The target is the transcription regulator PadR N-terminal domain-containing protein from Eubacteriales.

Target sequence: MAMDKSLISGSTSMLILRLLEEKDMYGYEMIETLEAKSSNVFTLKAGTLYPLLHSLEEKKFLVSYESEVNGKIRKYYSITKGGKKYLQSKKEEWQEYQTAVLSVLNMA

Starting minibinder sequence: SKEEKIEKIKEKFLEKVEESAKKEMERLAKENGVSELSKEDQADVFEKYYYKYYDDFMKKIKKVQ

Co-folded model of the target and the binder:
Amino acid sequence: MAMDKSLISGSTSMLILRLLEEKDMYGYEMIETLEAKSSNVFTLKAGTLYPLLHSLEEKKFLVSYESEVNGKIRKYYSITKGGKKYLQSKKEEWQEYQTAVLSVLNMA
Amino acid sequence: SKEEKIEKIKEKFLEKVEESAKKEMERLAKENGVSELSKEDQADVFEKYYYKYYDDFMKKIKKVQ
């Protein structure tokens, strides 16, 4: 049964913050890591990623800084304490939703 | 509505970023003798132009708000 796109389109914010909870990353690194961790179920384009990063930074869930790696300056993103609290809240909401759906469908 | 104007400004901004980044990606690919840059290099070029045009984008957004 093919997966409905709306079922896959959960909060991309939650997924990005989860990646950054493990370590600071730059843009492409997040794209690559998300694809790898989801076995290519989630693909993320730069045109979706960068507006999202700016939104999260405006909300103070992320900060950014420049760092030189292998002779190239890259913009890294780091999750804040506020971002970690937001992520935890969203994970709890998702778990509650998932449990409720599975219970109604008699699949838990 | 303000929300519709903001969304159109965002769309035009991203279109400008994509168009400029595509031209630069094509130039670099030709310069390097390849048909297409790696996905990492493509993302780097996109990021460069995203931030290059960001201030103009925000000025336009603020005028609507």

Every structure and binding outcome here is predicted from computer models of the complex, and none is measured.

The first trial, K30N+D41E+D44E, is predicted to leave the stability of the complex about the same. Binder position 30, in helix 1, has no steady target contact before or after, and position 41, in helix 2, loses only a faint touch on target K72. Further along helix 2, E44 keeps the salt bridges that D44 makes with target K72 and R74, so either acid seems to serve. The starting design remains the current lead.

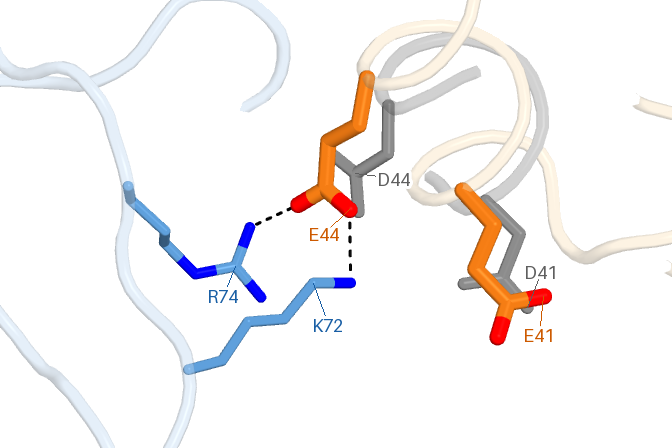
Binder D44E and D41E beside target K72 and R74, with old side chains in gray, new ones in orange and target residues in blue. Each close-up shows one of several predicted models, with close polar atoms joined by dashes; the text counts only contacts that most of the models share.

Trial 2, E40W+D44H+E47D, is predicted to destabilize the complex. In the current lead, E40 on helix 2 hydrogen bonds to target Y26, rests against Y28 and pairs with R74, while binder E47 lies against target Y50. The variant cannot be placed reliably. Removing two acids that face a positive patch is a plausible cause, but the substitutions cannot be judged separately.

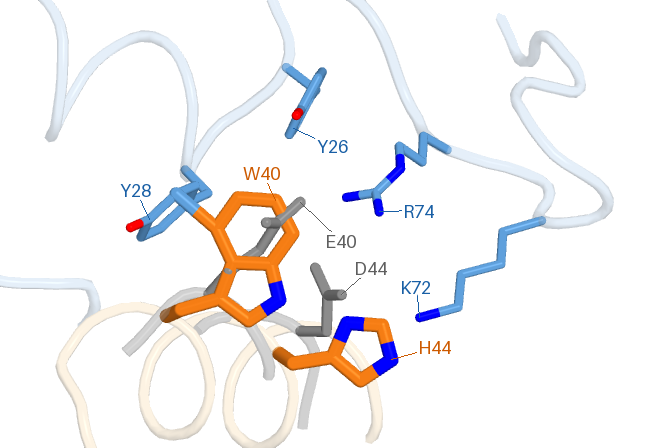
Binder E40W and D44H with target Y26, Y28, K72 and R74.

With L14M+E40D+D44S, in trial 3, predicted stability is essentially unchanged. Binder D40 still reaches target Y28 and R74 but loses the hydrogen bond to Y26, and binder S44 only grazes R74, with both of its salt bridges gone. In helix 1, M14 settles against target G47, which leucine only brushes, perhaps offsetting those losses. None of these substitutions is kept.

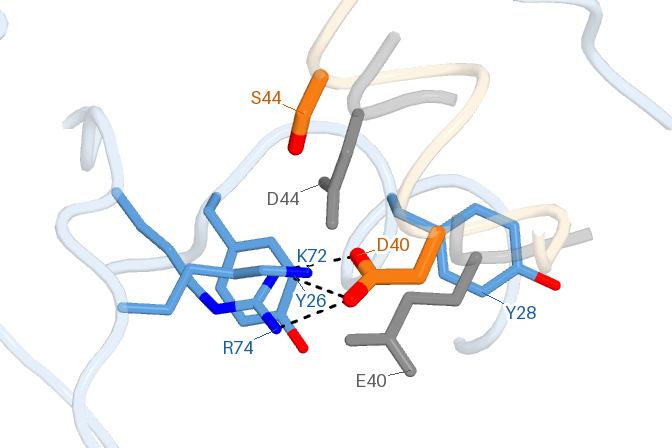
Binder E40D and D44S near target Y26, Y28, K72 and R74.

Trial 4 takes E40D alone, and the prediction is a destabilized complex. The model gives no dependable pose, so the new contacts are unknown. Aspartate keeps the charge but is one carbon shorter, and in this background it may struggle to engage target Y26, Y28 and R74 together.

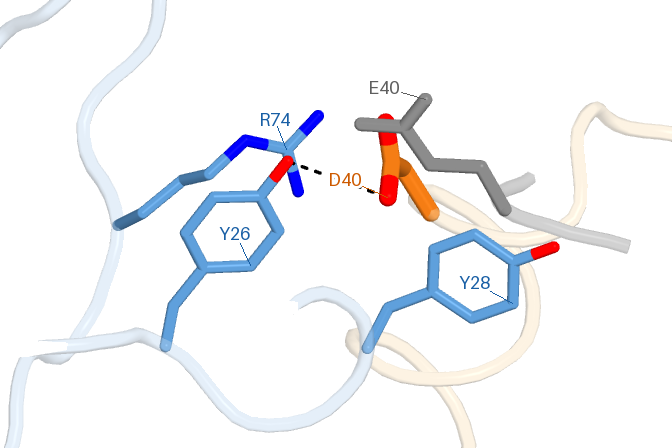
Binder E40D with target Y26, Y28 and R74.

Next comes E40F+Y50L+Y51Q, which is predicted to destabilize the complex greatly. Along with the acid at position 40, it removes two rings from helix 2. Binder Y50 lies against target Y50, P51 and H54, and binder Y51 leans on target K75 and hydrogen bonds to Y77. With the variant's placement uncertain, we cannot tell which loss matters most.

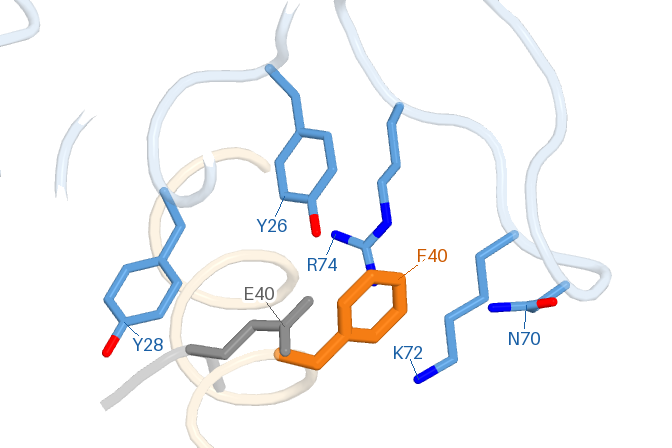
Binder E40F among target Y26, Y28, N70, K72 and R74.

In trial 6, E40Y+F46H+E47L is expected to destabilize the complex. Binder F46, in helix 2, covers target A46, G47 and Y50, a surface that probably suits phenylalanine better than the smaller, more polar histidine. The binder also loses two acids, however, and no reliable structure emerges to separate these effects.

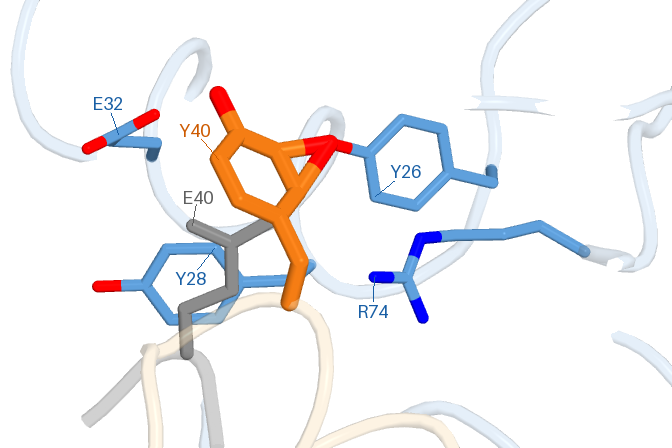
Binder E40Y alongside target Y26, Y28, E32 and R74.

Trial 7 is the single substitution Y51I, predicted to destabilize the complex. Its pose is unresolved, but the chemistry suggests a reason. Short, branched isoleucine has no hydroxyl to offer target Y77 and lacks the broad ring that rests on target K75.

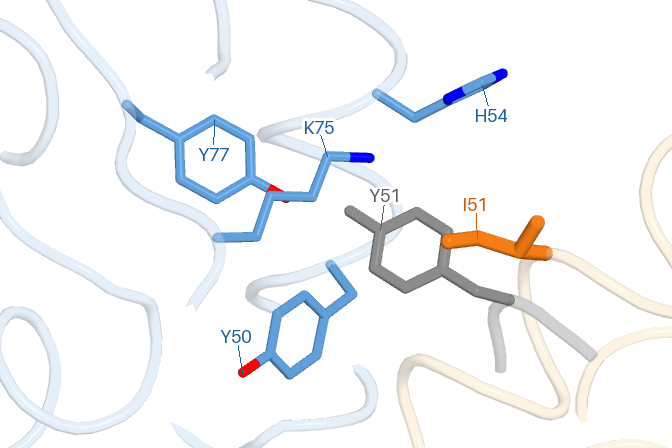
Binder Y51I with target Y50, H54, K75 and Y77.

Trial 8 is the single substitution A43F, predicted to stabilize the complex greatly. Alanine at this helix 2 position touches only target Y28. Phenylalanine keeps that contact, extends to target I31, K45, A46, L49 and Y50, and makes a backbone hydrogen bond with that same Y50. The ring appears to fill a largely hydrophobic pocket that a methyl group leaves empty, burying nonpolar surface on both partners. This variant becomes the current lead.

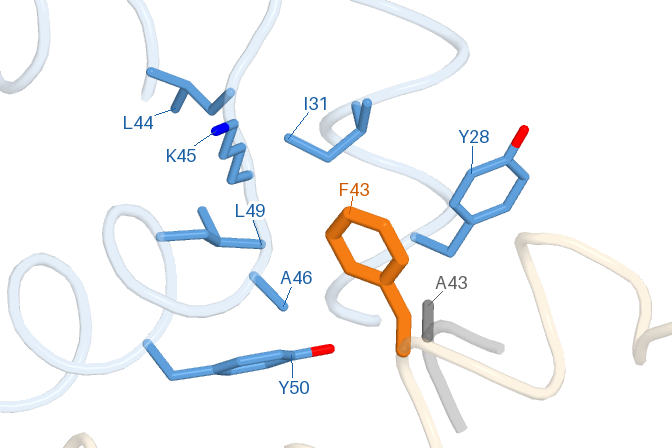
Binder A43F with target Y28, I31, L44, K45, A46, L49 and Y50.

On that background, trial 9 adds D44L, and the modeled complex is destabilized. The salt bridges to target K72 and R74 give way to glancing contacts with K72, I73 and R74, and binder F43 loses touch with target L49. Leucine resembles aspartate in shape, so the missing charge is a likely cause, perhaps compounded by placing a greasy group beside charged neighbors.

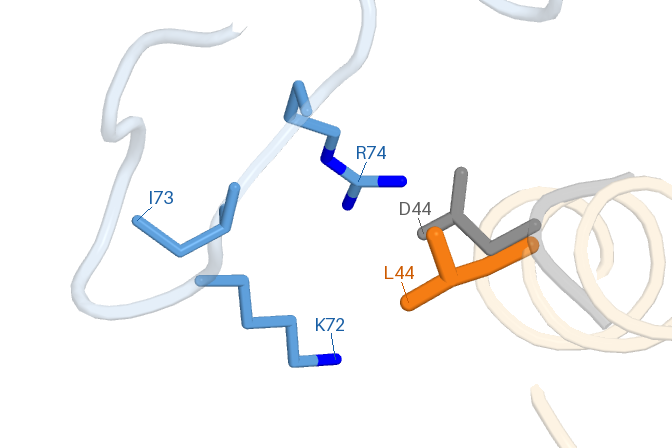
Binder D44L next to target K72, I73 and R74.

For K39M+E40L+F43L, trial 10, the prediction is strong destabilization. All three original helix 2 residues contact target Y28, so that tyrosine's partners change at once. The variant lacks both the ring in the pocket and the carboxylate that engages target Y26 and R74. Either could matter, and the model finds no convincing way to dock it.

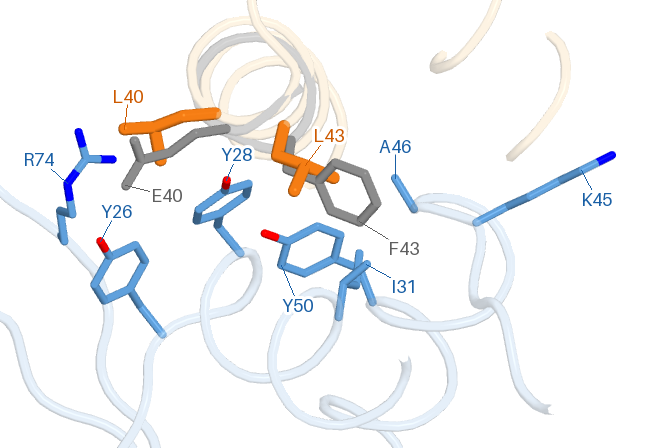
Binder F43L and E40L with target Y26, Y28, I31, K45, A46, Y50 and R74.

Trial 11, F43M, is predicted to destabilize the complex. Methionine still meets target Y28, I31, A46 and Y50, and adds G27, but it loses K45, L49 and the backbone hydrogen bond. Being hydrophobic is apparently only part of the requirement, with a flat, rigid ring filling this space better than a flexible chain.

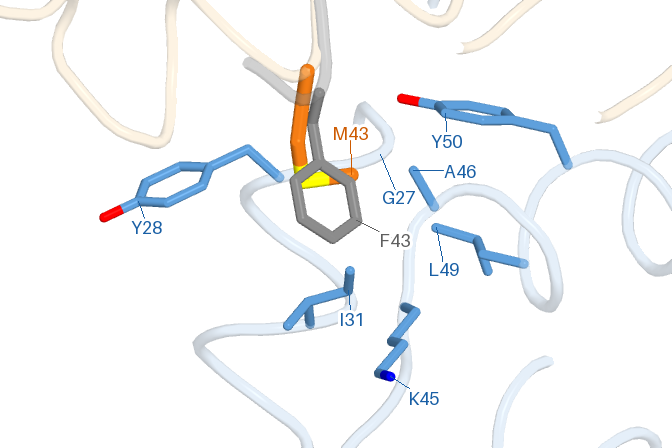
Binder F43M among target G27, Y28, I31, K45, A46, L49 and Y50.

L14F+F46D+Y51F, in trial 12, sharply destabilizes the predicted complex. Binder F14 adds target G47 to the contact with P51, but binder D46 only skims target A46, leaving G47 and Y50. Binder F51 shifts to target Y50, giving up H54, K75 and the hydrogen bond to Y77. Other contacts rearrange too: binder D41 loses a salt bridge to target K72, while binder E47 gains a hydrogen bond to target Y50. A charge on the nonpolar patch under position 46 is a reasonable suspect, though it is not tested alone.

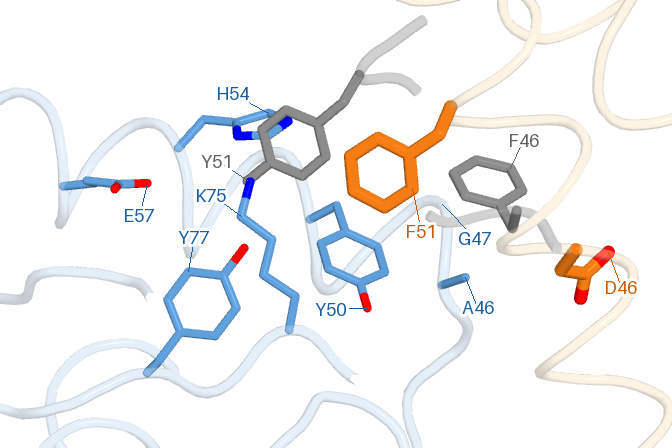
Binder Y51F and F46D with target A46, G47, Y50, H54, K75 and Y77.

Trial 13 makes only Y51Q, and a large destabilization is predicted. The current lead's tyrosine lies against target H54 and K75 and hydrogen bonds to Y77, whereas glutamine scarcely reaches K75. Binder F43 also loses target K45. A polar tip without the ring seems a poor replacement here.

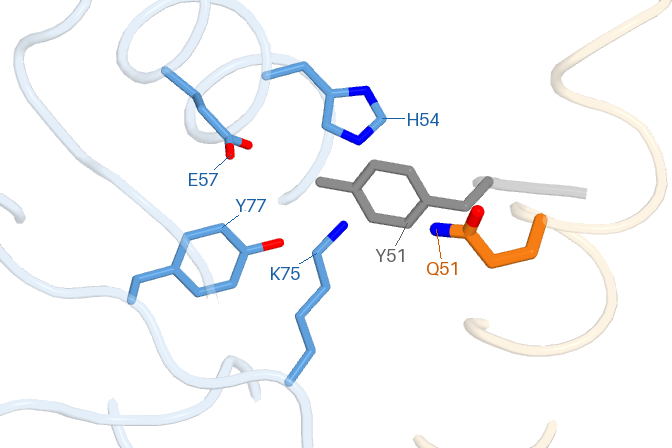
Binder Y51Q near target H54, E57, K75 and Y77.

Trial 14 combines K12R+L14M+E40D and is predicted to stabilize the complex strongly. In helix 1, position 12 has no steady target contact either way, and M14 only brushes target G47 and P51, where leucine sits firmly on P51. Binder D40 holds target Y26 and Y28 but releases R74, which gains a salt bridge from binder D41. Meanwhile, binder D44 loses its bridge to target K72, and binder Y51 loses target K75 and Y77.

These contacts do not readily explain so large a gain. Recall that E40D alone is predicted to destabilize the starting complex, so its companions or the presence of binder F43 may matter, and no single substitution can take the credit. All three join A43F in the current lead.

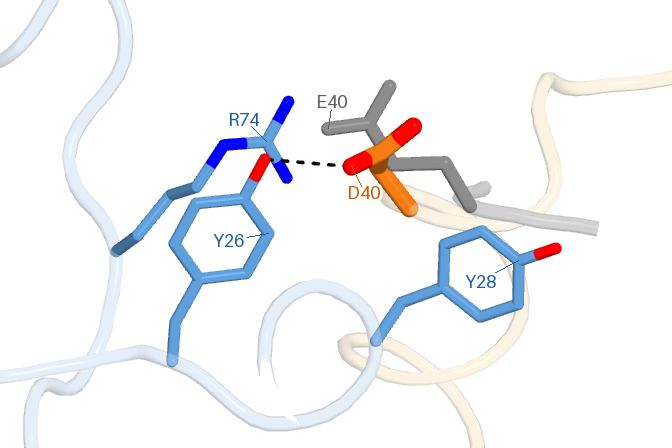
Binder E40D beside target Y26, Y28 and R74.

In trial 15, F46L is expected to destabilize the complex severely. Leucine retains target A46 but loses G47 and Y50. The effect spreads, as binder D40 comes off target Y28 and binder F43 comes off target K45 and L49. This suggests that the ring at position 46 both covers its own patch and helps seat its neighbors.

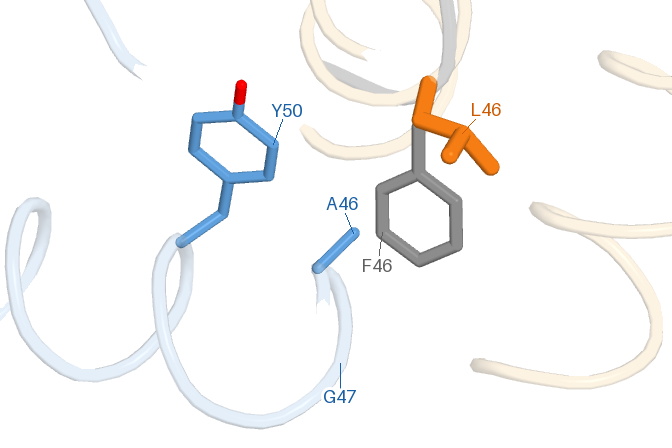
Binder F46L with target A46, G47 and Y50.

Y50L, trial 16, brings a large predicted destabilization. In the current lead, binder Y50 nestles against target Y50, P51 and H54 and also hydrogen bonds to H54. Leucine offers neither an aromatic face for those rings nor a hydroxyl. Both may count, although the variant has no trustworthy pose to inspect.

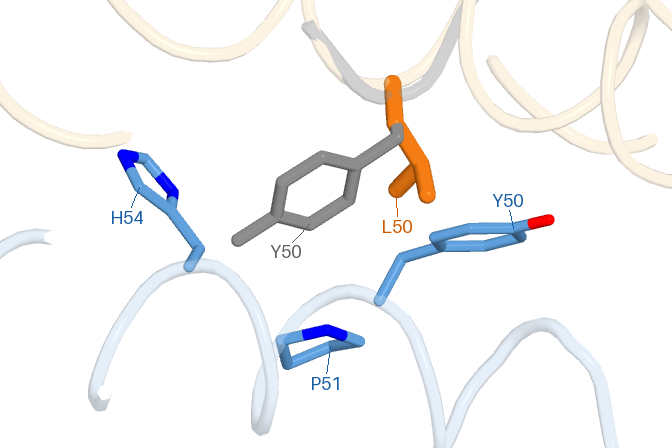
Binder Y50L, laid onto the earlier design's pose, with target Y50, P51 and H54.

Trial 17, D41Y+Y50M+Y54Q, is predicted to destabilize the complex heavily. It removes the acid that pairs with target K72 and R74, along with two helix 2 tyrosines that rest on target H54. The binder's placement becomes uncertain. The result fits a preference for tyrosine at binder position 50, but leaves the separate roles of positions 41 and 54 open.

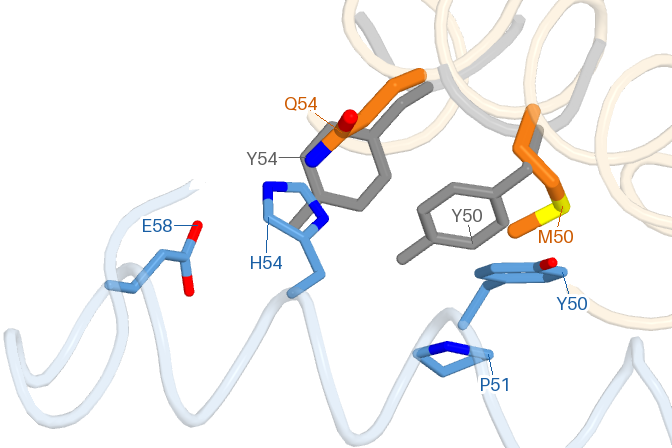
Binder Y50M and Y54Q, superimposed on the earlier design's pose, with target Y50, P51, H54 and E58.

With E47F, in trial 18, the computed complex is greatly destabilized. Binder E47 now lies against target Y50 and K75 and hydrogen bonds to Y77. The model cannot settle on a position for the variant. Phenylalanine cannot make that hydrogen bond and may crowd the site, so an added ring helps only where the target has a place for it.

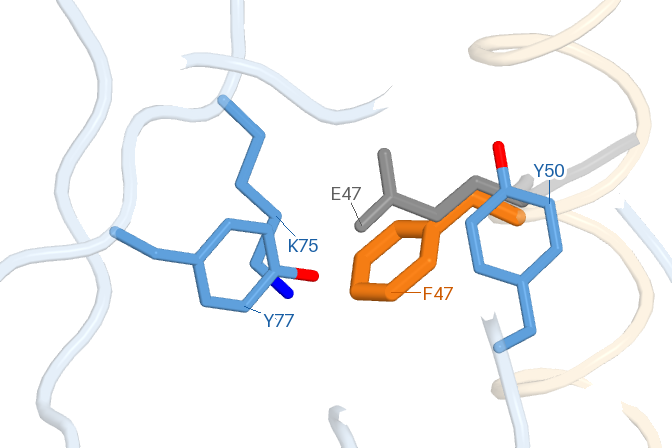
Binder E47F near target Y50, K75 and Y77.

Trial 19, F43D+F46Y+E47G, is predicted to destabilize the complex by a wide margin. It puts a charge in place of the binder's pocket-filling ring, adds a hydroxyl to the ring over target A46 and G47, and removes the side chain that bonds to target Y77. Glycine also tends to weaken helices. Without a credible pose, these remain possible contributions.

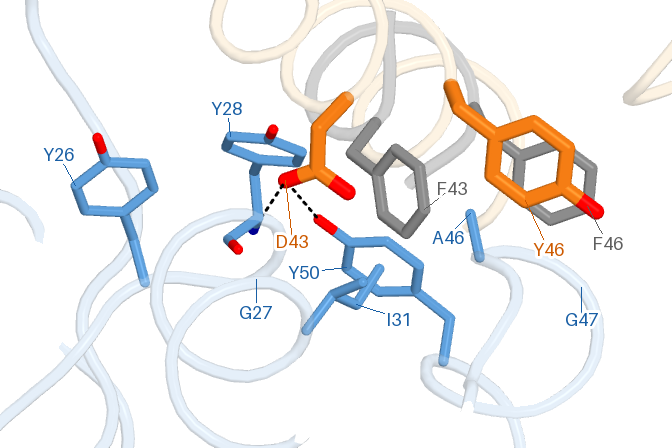
Binder F43D and F46Y with target Y26, G27, Y28, I31, A46, G47 and Y50.

The best design overall comes from trial 14 and carries K12R+L14M+E40D+A43F. Its interface is modeled with confidence, and its complex is predicted to be far more stable than the starting one.

Final sequence: SKEEKIEKIKERFMEKVEESAKKEMERLAKENGVSELSKDDQFDVFEKYYYKYYDDFMKKIKKVQ

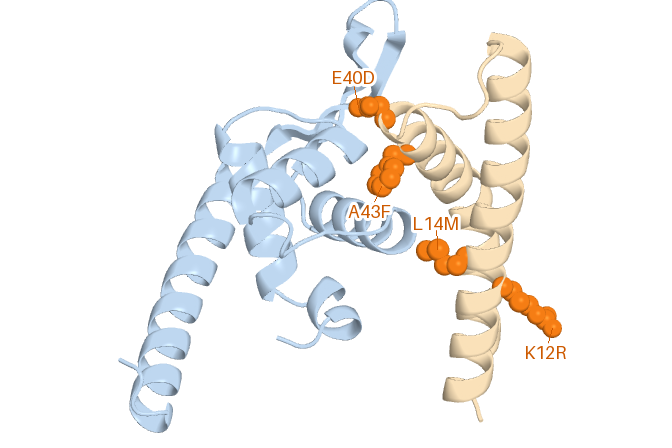
The whole final complex, with the target in pale blue, the binder in pale orange and side chains that differ from the start as orange spheres.

So what does this target want from a binder? The predictions favor an interface carried by helix 2, with an aromatic center. They favor phenylalanine at binder position 43, in the pocket lined by target Y28, I31, A46, L49 and Y50, and another at position 46, across target A46, G47 and Y50. They also favor tyrosines at binder positions 50 and 51, beside target H54. Binder Y54 joins that cluster, and binder K39 rests on target Y28, though neither is tested alone.

Around those rings, the predictions favor acids on the binder: glutamate at 47 toward target K75 and Y77, and carboxylates at 40, 41 and 44 toward target Y26, K72 and R74, with the better length at 40 apparently depending on context. They argue against trading the central rings for aliphatic or polar side chains, and against replacing the acids at 40, 44 or 47 with hydrophobic ones.